Student: The target is a KH domain-containing protein from Bdellovibrio: MSEQEKLDARETGKKILHSILHEMLDHAEKVCVEYSVGDRTTVYKVNCHPQSLGQLIGSKGKNIGGIRAVISAMMARKGIRAIIEIPYVAHNNTRMEFSE
The starting minibinder is: SPDELDVDMLEGMLEIAEAAYRIAAEAEGTDGEDPSTMAGVFRRFVRILRRRLRRARRKLRRALQ

Predicted structure:
């Protein structure tokens, strides 16, 4: 797969991931998806309204776990190792944290 | 084209989500009505992806007319 085809797949993955979250979460206009390309891994970074964070994570992390499973498996079919990070946003004076 | 890639990736994601749903439902012994279970999570993803795929297919069809 060419580097351009991988770039296109990453952009499409971003768009689709955003679309899923936009439909799934309250305050959908606050949903933001970005990605960065490392040596061997594409990292999708997902932000949403703080009040929607619980919806994104789900009970015992099951919503985000399912999102990770589907996105990672689809990107792997395109030859791209992808992970999803959620910056930790607490109410009020939040510091952004990215977890692996 | 961008519309063709959208449909292709949505079809793949739906296939993965449907397989994950069947595996989770069997392992949990449920049909996924409880959204807090893994079967419930994947059942919801299948519903969302089916709706998005229908929209993406309609957009592609209009672009080819």
């Amino acid at each position: 797969m060419s580097e351009q085809e991988k770039l296109d797949a990453r952009e499409t993955g971003k768009k689709i991931l955003h679309s899923i979250l936009h439909e799934m979460l309250d305050h959908a206009e606050k949903v933001c998806v970005e990605y960065s390309v490392g040596d061997r891994t594409t990292v999708y970074k997902v932000n949403c309204h703080p009040q929607s964070l619980g919806q994104l994570i789900g009970s015992k992390g099951k919503n985000i776990g399912g999102i990770r499973a589907v996105i990672s498996a689809m990107m792997a079919r395109k030859g791209i190792r992808a992970i999803i990070e959620i910056p930790y946003v607490a109410h009020n004076n939040t510091r952004m944290e990215f977890s692996e | 084209s961008p519309d063709e890639l959208d449909v292709d990736m949505l079809e793949g994601m739906l296939e993965i989500a449907e397989a994950a749903y069947r595996i989770a439902a069997e392992a949990e012994g449920t049909d996924g009505e409880d959204p807090s279970t893994m079967a419930g999570v994947f059942r919801r993803f299948v519903r969302i992806l089916r709706r998005r795929l229908r929209r993406a297919r309609r957009k592609l069809r209009r672009a080819l007319q």

Tutor: All structures and changes in binding here are predicted, not measured.

Student: Would S36→R with R44→L in the binder tighten or loosen its grip on the target?

Tutor: Tighten it greatly, by prediction. The starting design has no reliable placement, but this candidate settles with loop residue R36 against target S59 and L44, in helix 2, grazing target M24. Arginine adds reach and leucine suits a greasy neighbor, though either change could be responsible. This becomes the baseline.

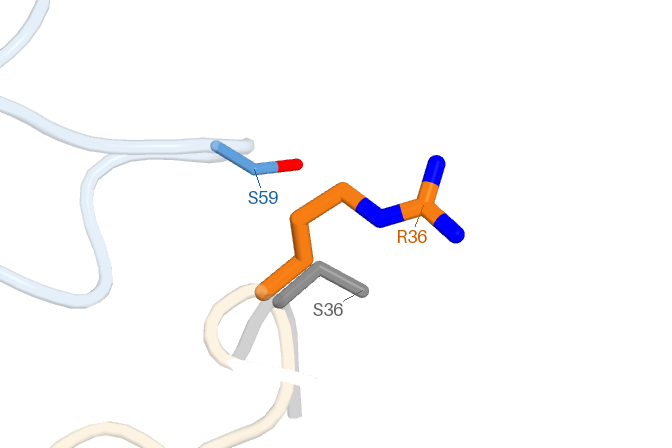
S36→R beside target S59, with the old side chain gray, the new one orange and target residues blue. The close-ups each come from a single predicted structure, whose polar contacts are dashed; a bond that most other predictions lack is treated as absent in the text.

Student: If a candidate with D8→E were built, would it beat the baseline?

Tutor: Probably not; they are predicted to be even. Either acid at this helix 1 position forms a salt bridge with target K78, so the extra length seems to add nothing. The baseline stays.

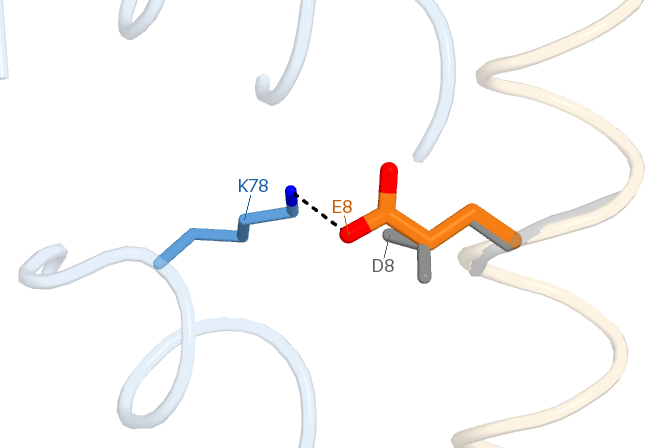
D8→E beside target K78.

Student: Should G12→I with L44→R be avoided?

Tutor: Yes, predicted binding drops sharply. In helix 1, I12 presses against target M74 and R77, which glycine only brushed, but binder I16 loses its contact with R77. R44 lies against target M24 and hydrogen-bonds to its backbone. The added contacts don't explain the drop, though crowding at 12 or charge at 44 might.

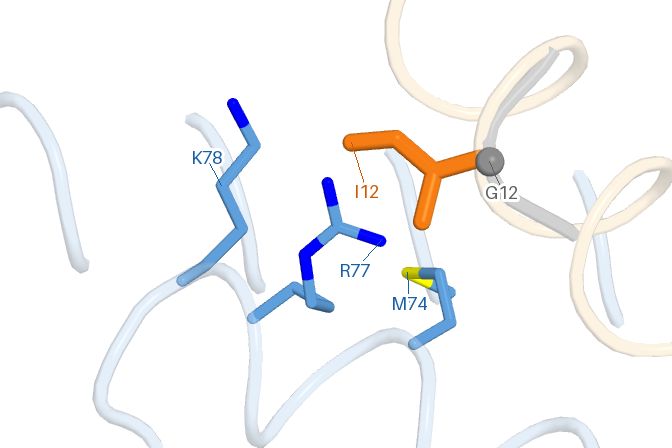
G12→I with target M74, R77 and K78.

Student: Does L49→V improve or worsen binding?

Tutor: It worsens predicted binding considerably. L49, in helix 2, rests against target I20, and the shorter valine loses hold. Binder M13 picks up I20, L44 moves closer against target M24, and the G12 backbone bonds to target R77, yet these don't compensate. Leucine's reach appears to matter, so L49 stays.

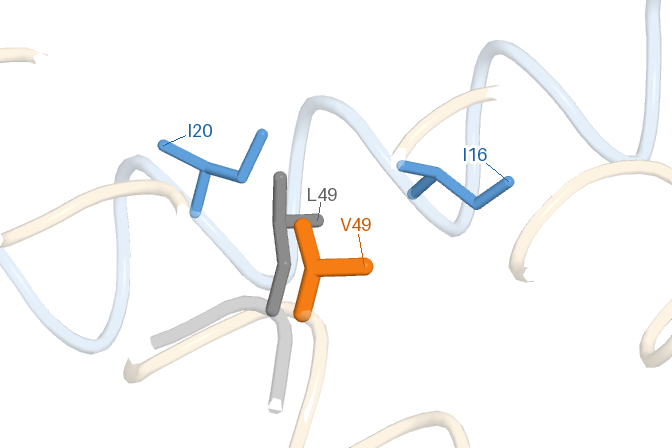
L49→V with target I16 and I20.

Student: What happens when the binder carries L5→V and M13→L?

Tutor: Predicted binding deteriorates badly, leaving no dependable arrangement. In the baseline's helix 1, L5 touches target D8 and T12, while M13 nestles among target I16, V70, I71 and M74. Branched leucine may fit that hydrophobic patch less well than flexible methionine, but the shortening at 5 could also be responsible.

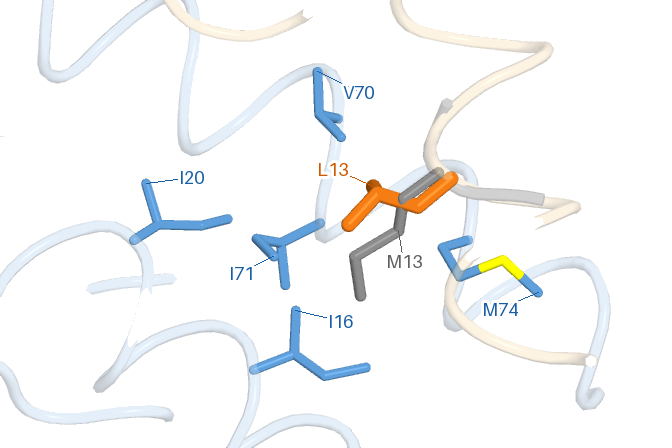
M13→L, overlaid on the baseline's pose, with target I16, I20, V70, I71 and M74.

Student: Would A17→Y with R52→M tighten or loosen the grip?

Tutor: Loosen it severely, in the prediction, and the placement becomes uncertain. A17, in helix 1, just skims target V70, so tyrosine may lack room. R52, in helix 2, lies along target S19 and forms a salt bridge with E23, which methionine cannot do. The two effects can't be separated.

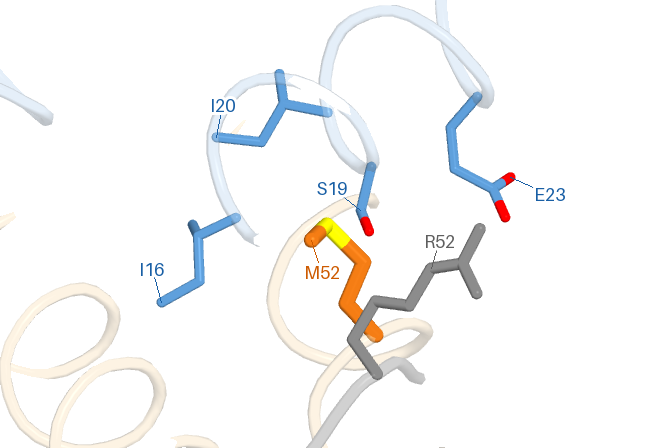
R52→M with target I16, S19, I20 and E23.

Student: Would a candidate with I16→F and M38→Y outdo the baseline?

Tutor: Probably not; it is predicted to fall far short. Binder I16, in helix 1, contacts target V70, A73, M74 and R77. Phenylalanine keeps V70 and A73 but trades the others for A69. In helix 2, Y38 leans on target K62 as methionine did. Either ring might be an awkward fit.

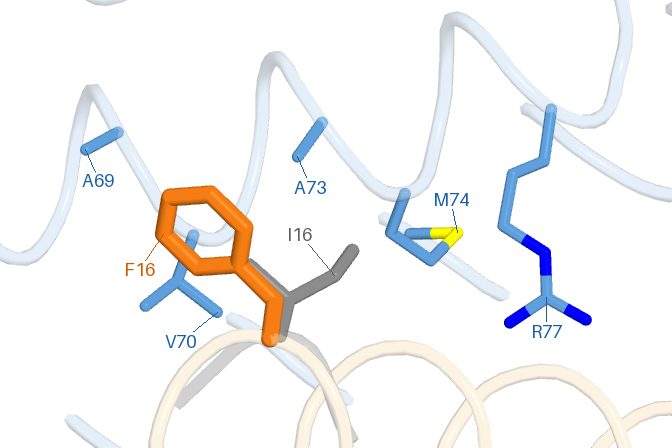
I16→F with target A69, V70, A73, M74 and R77.

Student: Should I steer clear of L5→R with R36→M?

Tutor: Yes, computed binding plunges, and no clear docking remains. The pair puts a charge where leucine met target D8 and T12, and removes one from the loop beside target S59. Arginine near an aspartate sounds attractive, but any benefit is invisible in this combination.

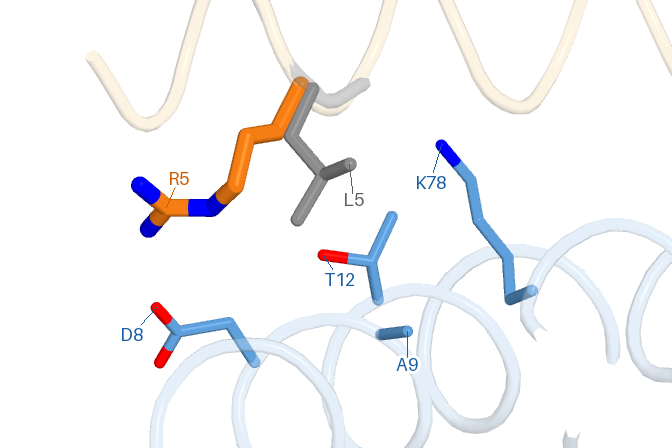
L5→R, overlaid on the baseline's pose, with target D8, A9, T12 and K78.

Student: Can you tell me whether A17→I with P35→T helps or hurts?

Tutor: It hurts predicted binding heavily, with no trustworthy placement. A17 only brushed target V70, and loop residue P35 only brushed target N63. A larger residue at 17 again accompanies a steep loss, hinting at tight space, though removing proline could also slacken the loop.

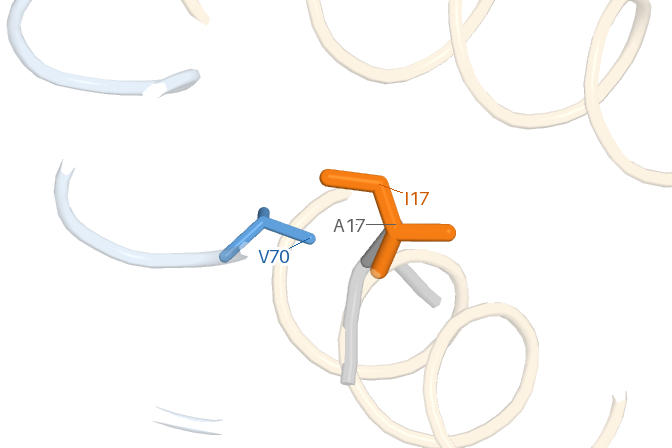
A17→I beside target V70.

Student: What becomes of binding with F45→Q and R51→H?

Tutor: It is predicted to deteriorate steeply, and the binder finds no definite position. In helix 2, F45 covers target G66 and I67, a nonpolar surface that probably suits glutamine poorly. R51 forms a salt bridge with target E23, and shorter, mostly neutral histidine is an unlikely substitute. Either loss could matter.

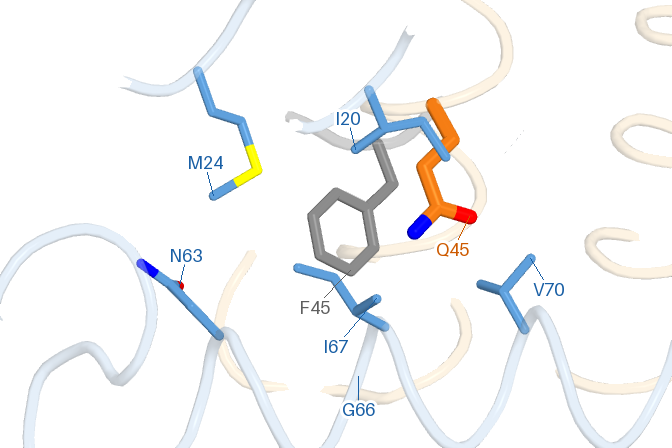
F45→Q with target I20, M24, N63, G66, I67 and V70.

Student: Would D6→H with R51→N strengthen or weaken the hold?

Tutor: Weaken it greatly, by prediction, again leaving the docking unresolved. D6, in helix 1, only grazed target T12 and I16, while asparagine at 51 cannot keep the salt bridge to target E23. Both candidates lacking R51 fare poorly, which suggests it matters, though each carries another change.

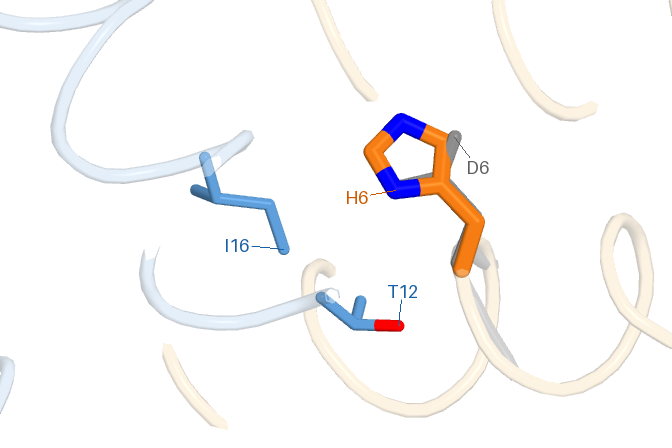
D6→H, overlaid on the baseline's pose, with target T12 and I16.

Student: Assuming F45→L with R52→L were built, would it beat the baseline?

Tutor: Most likely, yes; predicted binding is plainly better. L45 still covers target G66 and I67, so a ring isn't required. L52 keeps target S19 but gives up the E23 salt bridge, which is evidently dispensable in this combination.

Elsewhere, binder R36 gains a backbone hydrogen bond with target K62, F42 meets target A69 and I48 meets target M24, while L5 leaves target D8 and T12. Helix 2 may be seating better, though neither change can take sole credit. This is the new baseline.

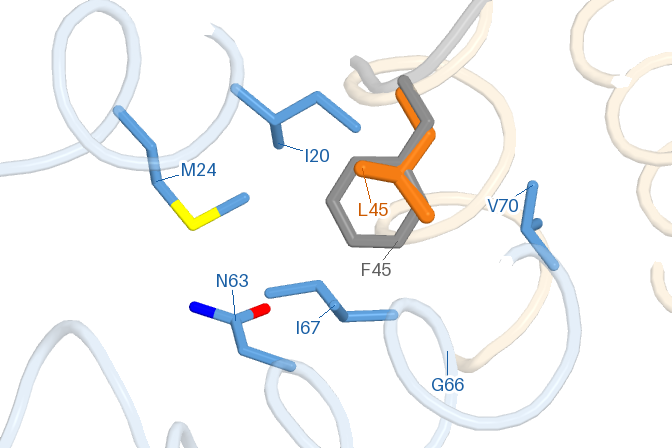
F45→L with target I20, M24, N63, G66, I67 and V70.

Student: Should D8→E be avoided on this baseline?

Tutor: No, it plainly boosts predicted binding. Here binder D8 has no lasting contact, and the longer glutamate restores the salt bridge with target K78. Binder L5 also returns to target D8 and T12, and D6 pairs with target K15. Earlier, aspartate already reached K78, which may be why the same change was neutral then. E8 joins the baseline.

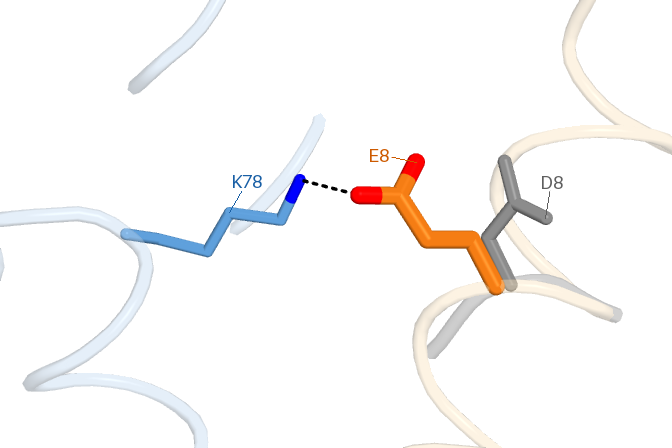
D8→E beside target K78.

Student: Does E8→W with I16→Y improve or worsen binding?

Tutor: Neither; it looks neutral in the prediction. W8 exchanges the salt bridge for contact with target M74, R77 and K78. Y16, like phenylalanine before it, gains target A69 and loses M74 and R77. Binder M9 also loses target K78, and F42 loses target V70. Tryptophan may make up for surface left uncovered, but the baseline stands.

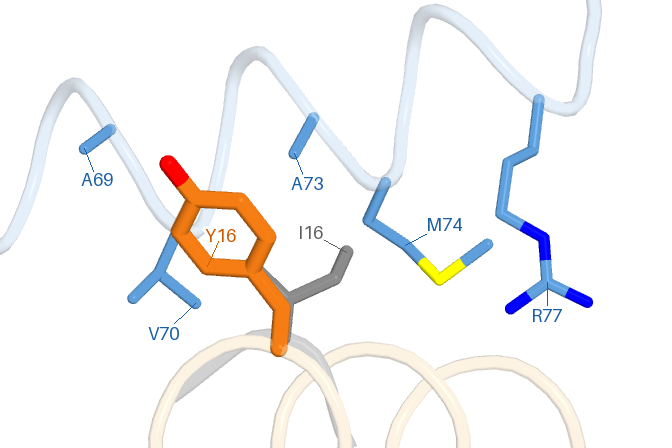
I16→Y with target A69, V70, A73, M74 and R77.

Student: What happens with T30→V and E33→S?

Tutor: Predicted binding stays about level. Neither loop position holds a contact with the target before or after, which probably explains the indifference. Neither change is kept.

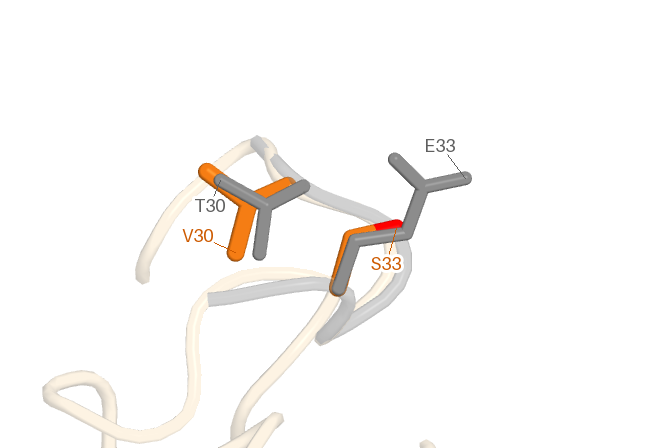
T30→V and E33→S, with no target residue close enough to show.

Student: Would L44→A tighten or loosen the grip?

Tutor: Neither, likely; the predictions are about equal. Alanine gives up leucine's contact with target M24, which therefore seems expendable, perhaps because binder I48 also covers M24. The earlier gain may thus owe more to adding R36 or removing R44 than to leucine itself. L44 stays.

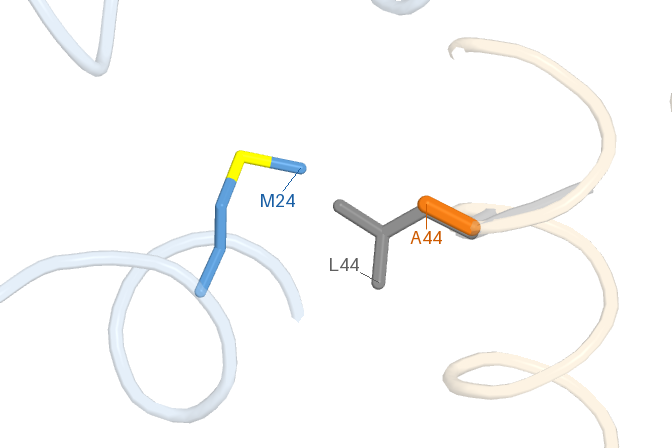
L44→A beside target M24.

Student: Which design is best overall?

Tutor: The one carrying D8→E, S36→R, R44→L, F45→L and R52→L, with a confidently modelled interface and far better predicted binding than the start: SPDELDVEMLEGMLEIAEAAYRIAAEAEGTDGEDPRTMAGVFRLLVRILRRLLRRARRKLRRALQ

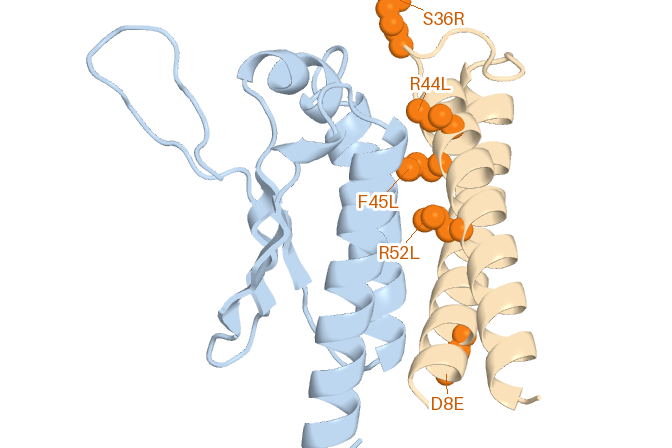
The final complex, with the target pale blue, the binder pale orange and side chains that differ from the start as orange spheres.

Student: What does this target want from a binder?

Tutor: The predictions favor hydrophobic side chains from both binder helices against its helical face. In helix 1, M9, M13 and I16 gather around target M74, with the latter two also covering V70. In helix 2, F42 and L45 cover the area around target G66, I48 and L49 meet target I20, and L52 rests by target S19.

Around that core, they favor complementary charges: binder D6 with target K15, E15 with R77, R51 and R55 with E23, and an acid at 8 long enough to reach K78. Binder R36 adds contact at target S59 and K62. Positions 30 and 33 look tolerant, and alanine suffices at 44.

The clearest thing to avoid is shortening L49 to valine. Evidence from paired changes alone also cautions against enlarging G12 or A17, making 45 polar, putting arginine at 44, or replacing L5, M13 or R51.